Biochemist: The target is the bacterial toxin ParE1/3/4, with this sequence: MQVKWLKKALQNLDAEAEYIAEKDPAAARTVVQRIVNSISLLPETPTLGRPGRIPGTRELIVVDTRYIVPYRVRPRLRRIEILRIFHSSRRPPNRW

The starting minibinder is: MSERERLFRRVRRLRRELIDLVDKLSSDEIASLFMMIMDILVRGFHASSPGERRAVRRRVRRRERRLKRELREAQ

The predicted pose of the binder on its target:
Amino acid sequence: MQVKWLKKALQNLDAEAEYIAEKDPAAARTVVQRIVNSISLLPETPTLGRPGRIPGTRELIVVDTRYIVPYRVRPRLRRIEILRIFHSSRRPPNRW
Amino acid sequence: MSERERLFRRVRRLRRELIDLVDKLSSDEIASLFMMIMDILVRGFHASSPGERRAVRRRVRRRERRLKRELREAQ
Repeated sequence: MQVKWLKKALQNLDAEAEYIAEKDPAAARTVVQRIVNSISLLPETPTLGRPGRIPGTRELIVVDTRYIVPYRVRPRLRRIEILRIFHSSRRPPNRW
Repeated sequence: MSERERLFRRVRRLRRELIDLVDKLSSDEIASLFMMIMDILVRGFHASSPGERRAVRRRVRRRERRLKRELREAQ
């Protein structure tokens, strides 16, 4: 099963990396590493995340961070779609 | 503008170019390239000598050329 990133999800990662890196580039690198590593587990375990707040989606909780990765499994397409990346303390997006 | 500001600006540009390639890259490639760019940022932030700063600038230029080549080949 292949992982496909929506552009918005990669834009979210860029924004979070920028935000952290302004004060601590090493911390930003560590957080980004944890996020991408967690996403890499999804092909083998597509149900790793919990059921999402939006029907048809799931949410991956990134261990040792406060980041959440909404995603969607498209079985017929053999694809996992990374929809967003956000910090759990911030308001969730209005829609995916 | 300061050396640090120039570093952050160039690294941000590299990340933006990577974003423009999102549909043409596998997730493993996205992760690898993003992490390479973050490594450049960390190295550049801690570079304290002219030699270290030149090495960081060379890494940035190599990555820029790589990304531009990837975009052209995808057309």

Structural biologist: Every structure and binding effect here is computed, and none is measured.

Biochemist: In the first step, is the D20F variant predicted to bind more tightly or more loosely than the starting design, our initial reference?

Structural biologist: Neither; it is predicted to bind about as well. Asp20, in the binder's first helix, forms a salt bridge with the target's Lys7, whereas phenylalanine finds no lasting contact. The bridge appears dispensable, and the reference stays.

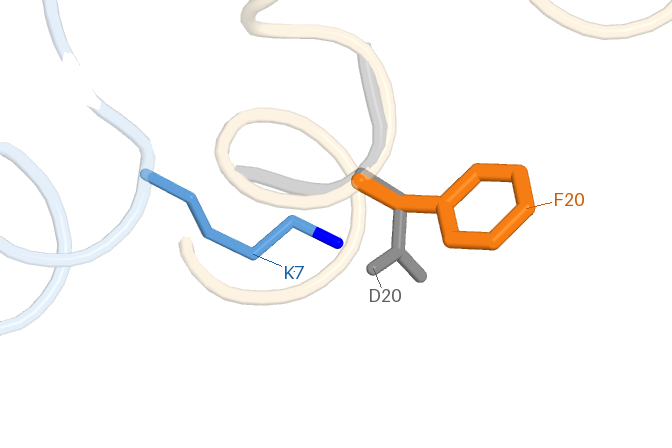
D20F beside target Lys7, with the old side chain gray, the new one orange and target residues blue. Here and below, any dashes link polar atoms that lie close in one sampled model; the text goes by what most predictions agree on, which may be fewer bonds.

Biochemist: Is predicted binding enhanced by R15H?

Structural biologist: No, greatly diminished. In helix 1, the binder's Arg15 pairs with two target acids, Asp14 and Glu18. Histidine touches and hydrogen-bonds to Asp14 but makes neither salt bridge, and several helix 2 contacts vanish too. This acidic patch probably needs arginine's reach and charge.

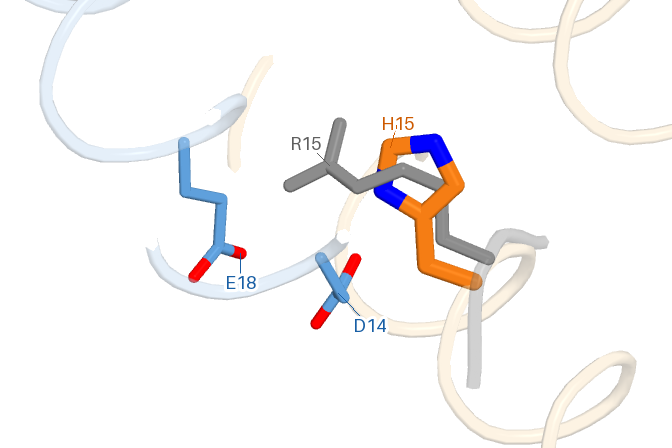
R15H with target Asp14 and Glu18.

Biochemist: Can S27G be expected to benefit engagement of the target?

Structural biologist: No, it is inconsequential. Ser27, in the binder's second helix, rests against the target's Val3 and hydrogen-bonds to Trp5, both in a strand. Glycine instead makes a backbone-to-backbone hydrogen bond with Val3, and the binder's Leu25 gains a backbone hydrogen bond to target Lys4. These may offset the loss.

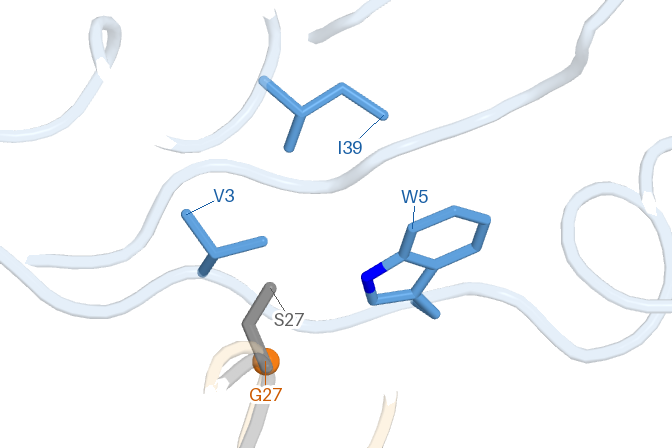
S27G with target Val3, Trp5 and Ile39.

Biochemist: Does I19Y tighten or loosen modelled binding?

Structural biologist: It loosens it considerably. The binder's Ile19 lies against Lys7, Leu10, Gln11 and Asp14 on a target helix. Tyrosine keeps all four and adds a hydrogen bond to Asp14, but binder Asp20 loses its bridge to Lys7, and binder Ile30 parts from Leu10. The ring may be too bulky for the surrounding residues to stay seated.

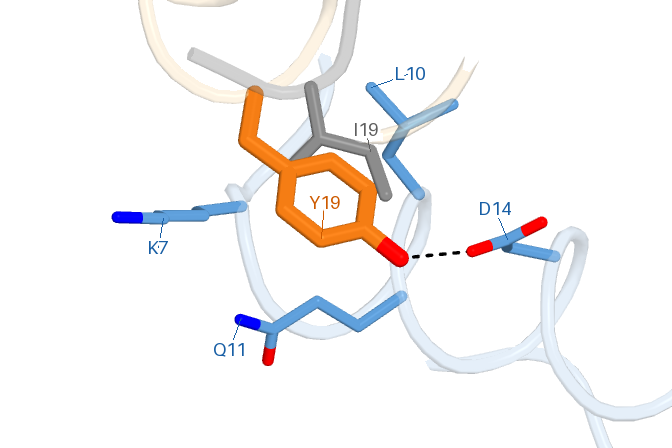
I19Y with target Lys7, Leu10, Gln11 and Asp14.

Biochemist: Does V22P enhance computed binding?

Structural biologist: No, it diminishes it sharply. The binder's Val22 nestles among the target's Trp5, Lys7 and Leu10, and proline retains only Leu10. Lacking a backbone amide hydrogen, proline may also distort helix 1, which would fit the binder's Phe8 and Phe34 each losing a contact.

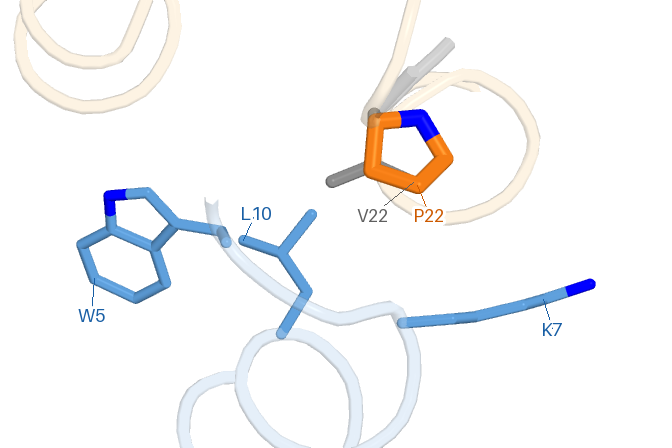
V22P with target Trp5, Lys7 and Leu10.

Biochemist: Is D20L predicted to be beneficial?

Structural biologist: Yes, and it becomes the reference. The binder gives up its salt bridge to target Lys7, which leucine only grazes, so contacts don't explain the gain. Leucine favors helices more than aspartate or phenylalanine does, which might be why it helps where phenylalanine does not.

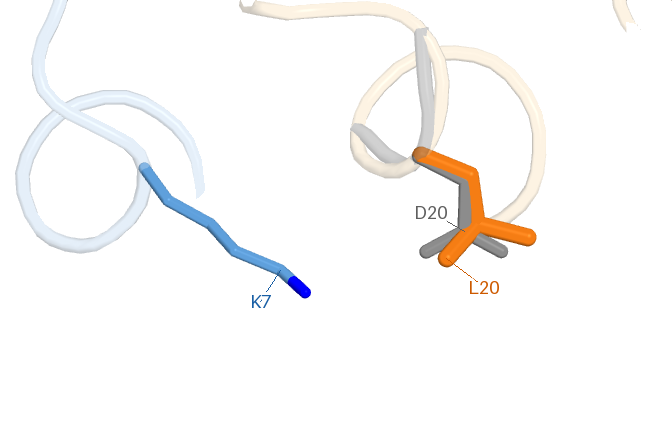
D20L with target Lys7.

Biochemist: With Leu20 carried forward, should S27V bind more tightly or more loosely?

Structural biologist: Neither; predicted binding is about the same. Valine touches the target's Val3 and Trp5, giving up serine's hydrogen bond to Trp5. As with glycine, that bond seems replaceable, here perhaps by nonpolar contact. The reference keeps serine.

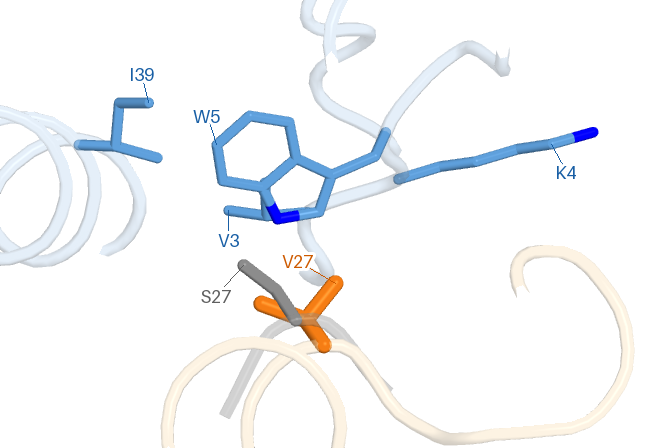
S27V with target Val3, Lys4, Trp5 and Ile39.

Biochemist: Is binding enhanced in the L18R model?

Structural biologist: No, it is much diminished. Leu18, in binder helix 1, only brushes the target's Leu10. Arginine leans on Leu10 and forms a salt bridge with target Asp14, but binder Arg12 loses its bridge to Glu18, and binder Ile19 loses Leu10. The longer side chain seems to gain contacts at its neighbors' expense.

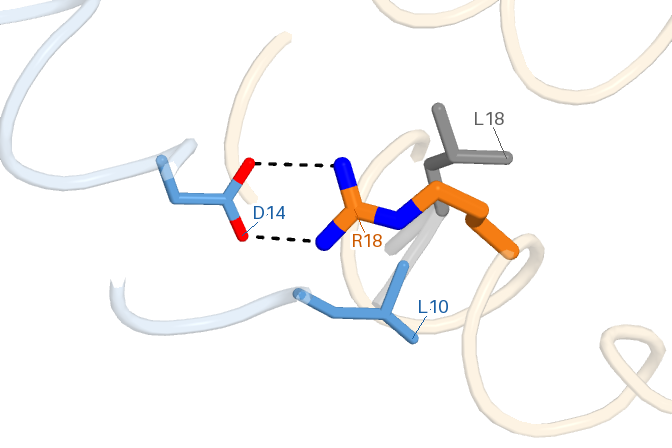
L18R with target Leu10 and Asp14.

Biochemist: Do the predictions count F45E as beneficial?

Structural biologist: No, detrimental. Phe45, in binder helix 2, sits against the target's Pro25. Glutamate keeps that contact, but a charged carboxylate is presumably a poorer partner for proline's nonpolar ring.

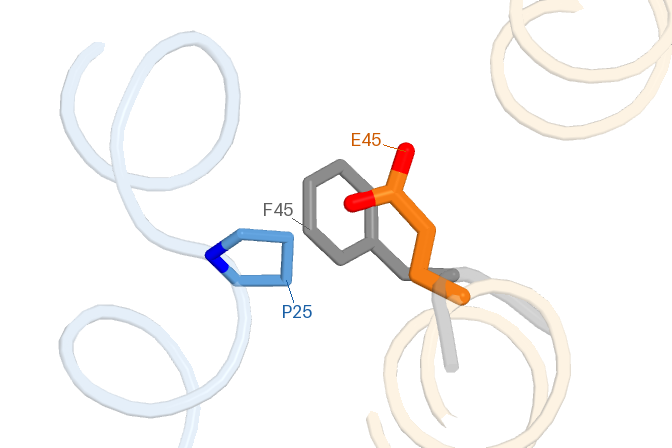
F45E with target Pro25.

Biochemist: Is F34M expected to bind more tightly or more loosely?

Structural biologist: More loosely. From helix 2, the binder's Phe34 reaches the target's Leu10, Leu13, Asp14, Ala17 and Val32. Methionine retains only Leu13, suggesting that a slender, flexible chain cannot fill this largely hydrophobic site as the broad ring does.

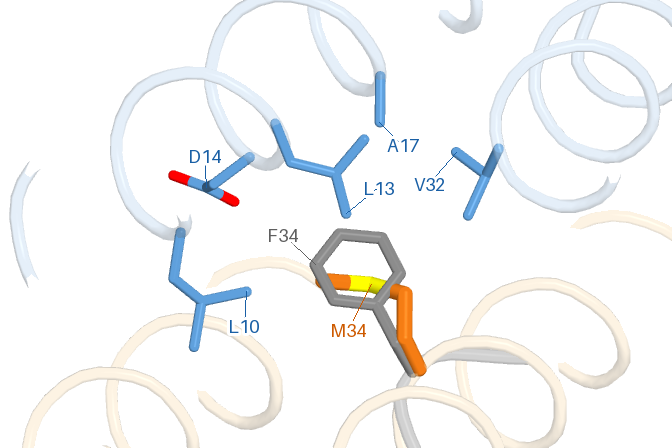
F34M with target Leu10, Leu13, Asp14, Ala17 and Val32.

Biochemist: Does D39K enhance predicted binding?

Structural biologist: No, it is essentially unaltered, and the reference stays. Asp39, in binder helix 2, lies against the target's Arg29 and forms a salt bridge with it, while lysine hardly meets it. Tolerating a charge reversal suggests that this bridge contributes little, perhaps because water competes for both partners.

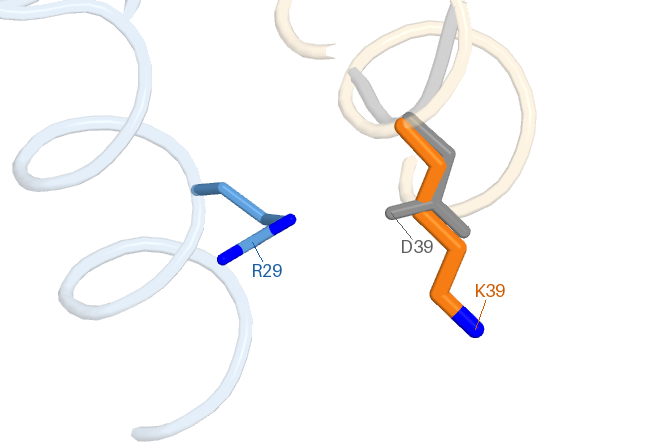
D39K with target Arg29.

Biochemist: Can L18M be regarded as beneficial in the model?

Structural biologist: No, it is detrimental. Methionine makes fuller contact with the target's Leu10 than leucine does, but the binder's Ile30 loses its own contact there. As with arginine, reaching toward Leu10 from this position may disturb the packing around it.

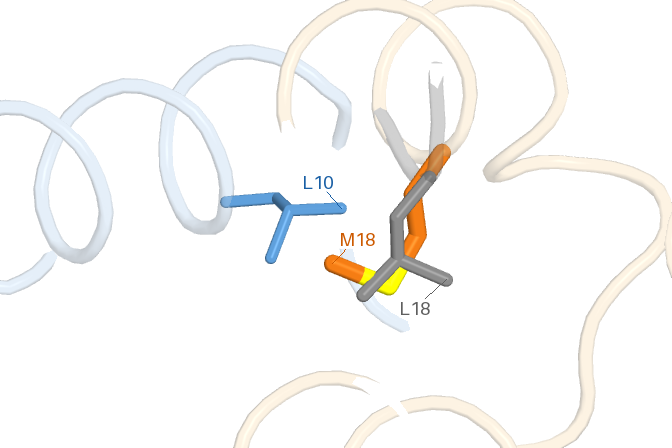
L18M with target Leu10.

Biochemist: Is computed binding tighter or looser with V22L?

Structural biologist: Looser. Leucine keeps valine's contacts with the target's Trp5 and Lys7 but loses Leu10, and a new salt bridge from binder Asp23 to target Lys4 does not compensate. Neither leucine nor proline reaches all three partners, so valine's compact, branched shape probably matters.

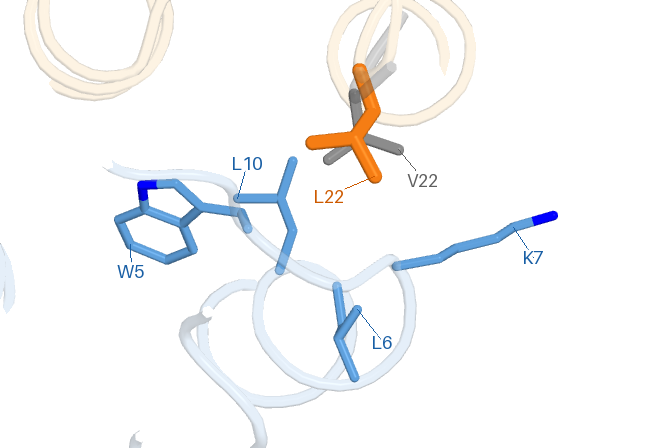
V22L with target Trp5, Leu6, Lys7 and Leu10.

Biochemist: Is R59A predicted to enhance binding?

Structural biologist: Yes, and it joins Leu20 in the new reference. Position 59 is in the binder's third helix, where neither arginine nor alanine has a persistent target contact. Binder Asp23 gains the bridge to target Lys4, but that also appears with V22L, so the cause is uncertain. Removing a charge from this arginine-rich helix might ease internal repulsion.

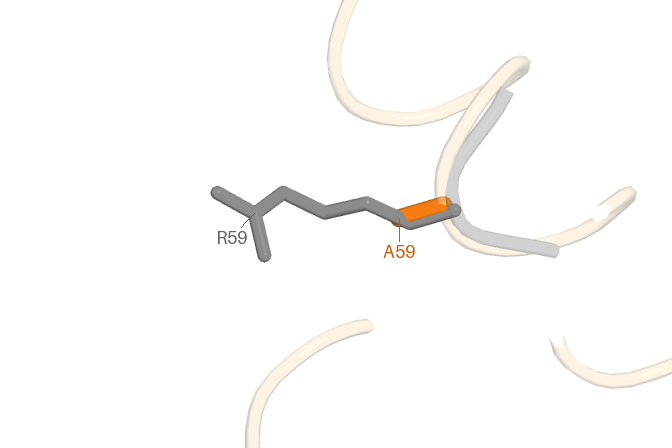
R59A, with no target residue close enough to be drawn.

Biochemist: Against that reference, is F45I expected to be beneficial?

Structural biologist: No, detrimental. Isoleucine touches the target's Pro25 as phenylalanine does, while the bridge from binder Asp23 to target Lys4 disappears. Being nonpolar is apparently not enough here; a side chain branched next to the backbone may cover the proline less well.

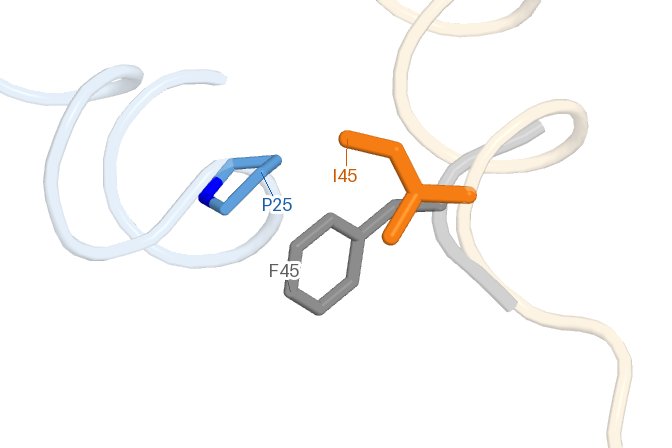
F45I with target Pro25.

Biochemist: Does the I19M model bind more tightly or more loosely?

Structural biologist: More loosely. Methionine preserves isoleucine's contacts with the target's Leu10, Gln11 and Asp14 but lets go of Lys7. Taken with tyrosine, this suggests a site suited to a compact, branched side chain.

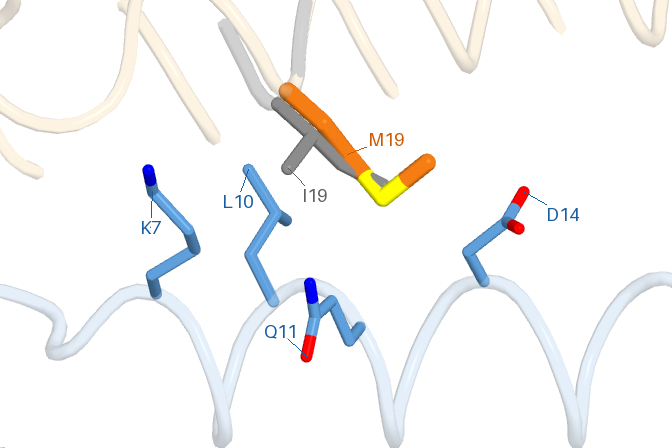
I19M with target Lys7, Leu10, Gln11 and Asp14.

Biochemist: Is predicted binding enhanced by F45M?

Structural biologist: No, essentially unaltered, so phenylalanine stays. Methionine also rests on the target's Pro25. Uncharged and flexible, it may cover the ring in a way that glutamate and isoleucine cannot, although all of them touch it.

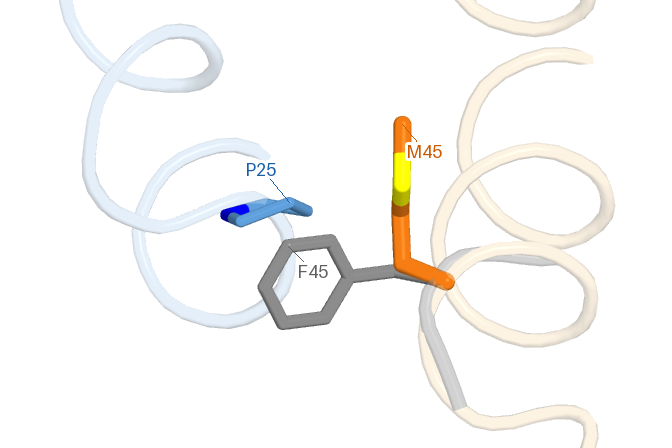
F45M with target Pro25.

Biochemist: Which design is best overall?

Structural biologist: The one carrying D20L and R59A, which has a confidently modelled interface and is predicted to bind far better than the start. Its sequence is: MSERERLFRRVRRLRRELILLVDKLSSDEIASLFMMIMDILVRGFHASSPGERRAVRRAVRRRERRLKRELREAQ

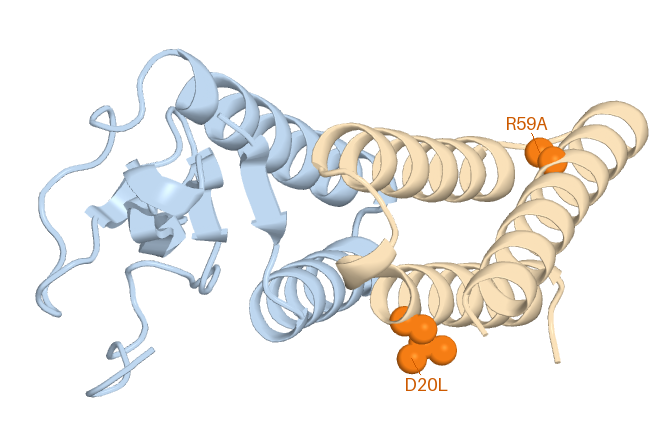
The final complex, with the target pale blue, the binder pale orange and the side chains that differ from the start as orange spheres.

Biochemist: What does this target want from a binder?

Structural biologist: The predictions favor a closely fitted hydrophobic core with a charged anchor beside it. On the binder, that means compact, branched Ile19 and Val22 around the target's Lys7 and Leu10, aromatic Phe34 in the site between Leu10 and Val32, and phenylalanine or methionine at position 45 over Pro25. The anchor is binder Arg15, pairing with target Asp14 and Glu18. Binder Arg12, Ile30, Met35 and Met38 also line the interface, but no substitution tests them.

Binder positions 27 and 39 tolerate the changes tried, and the salt bridges to target Lys7 and Arg29 look dispensable. Leucine at 20 and alanine at 59 are favored despite making little or no target contact. The predictions argue against proline at 22, larger or longer side chains at 18, 19 and 22, histidine at 15, methionine at 34, and glutamate or isoleucine at 45. An added hydrogen bond or salt bridge does not appear to make up for disturbing the fit around the target's Leu10.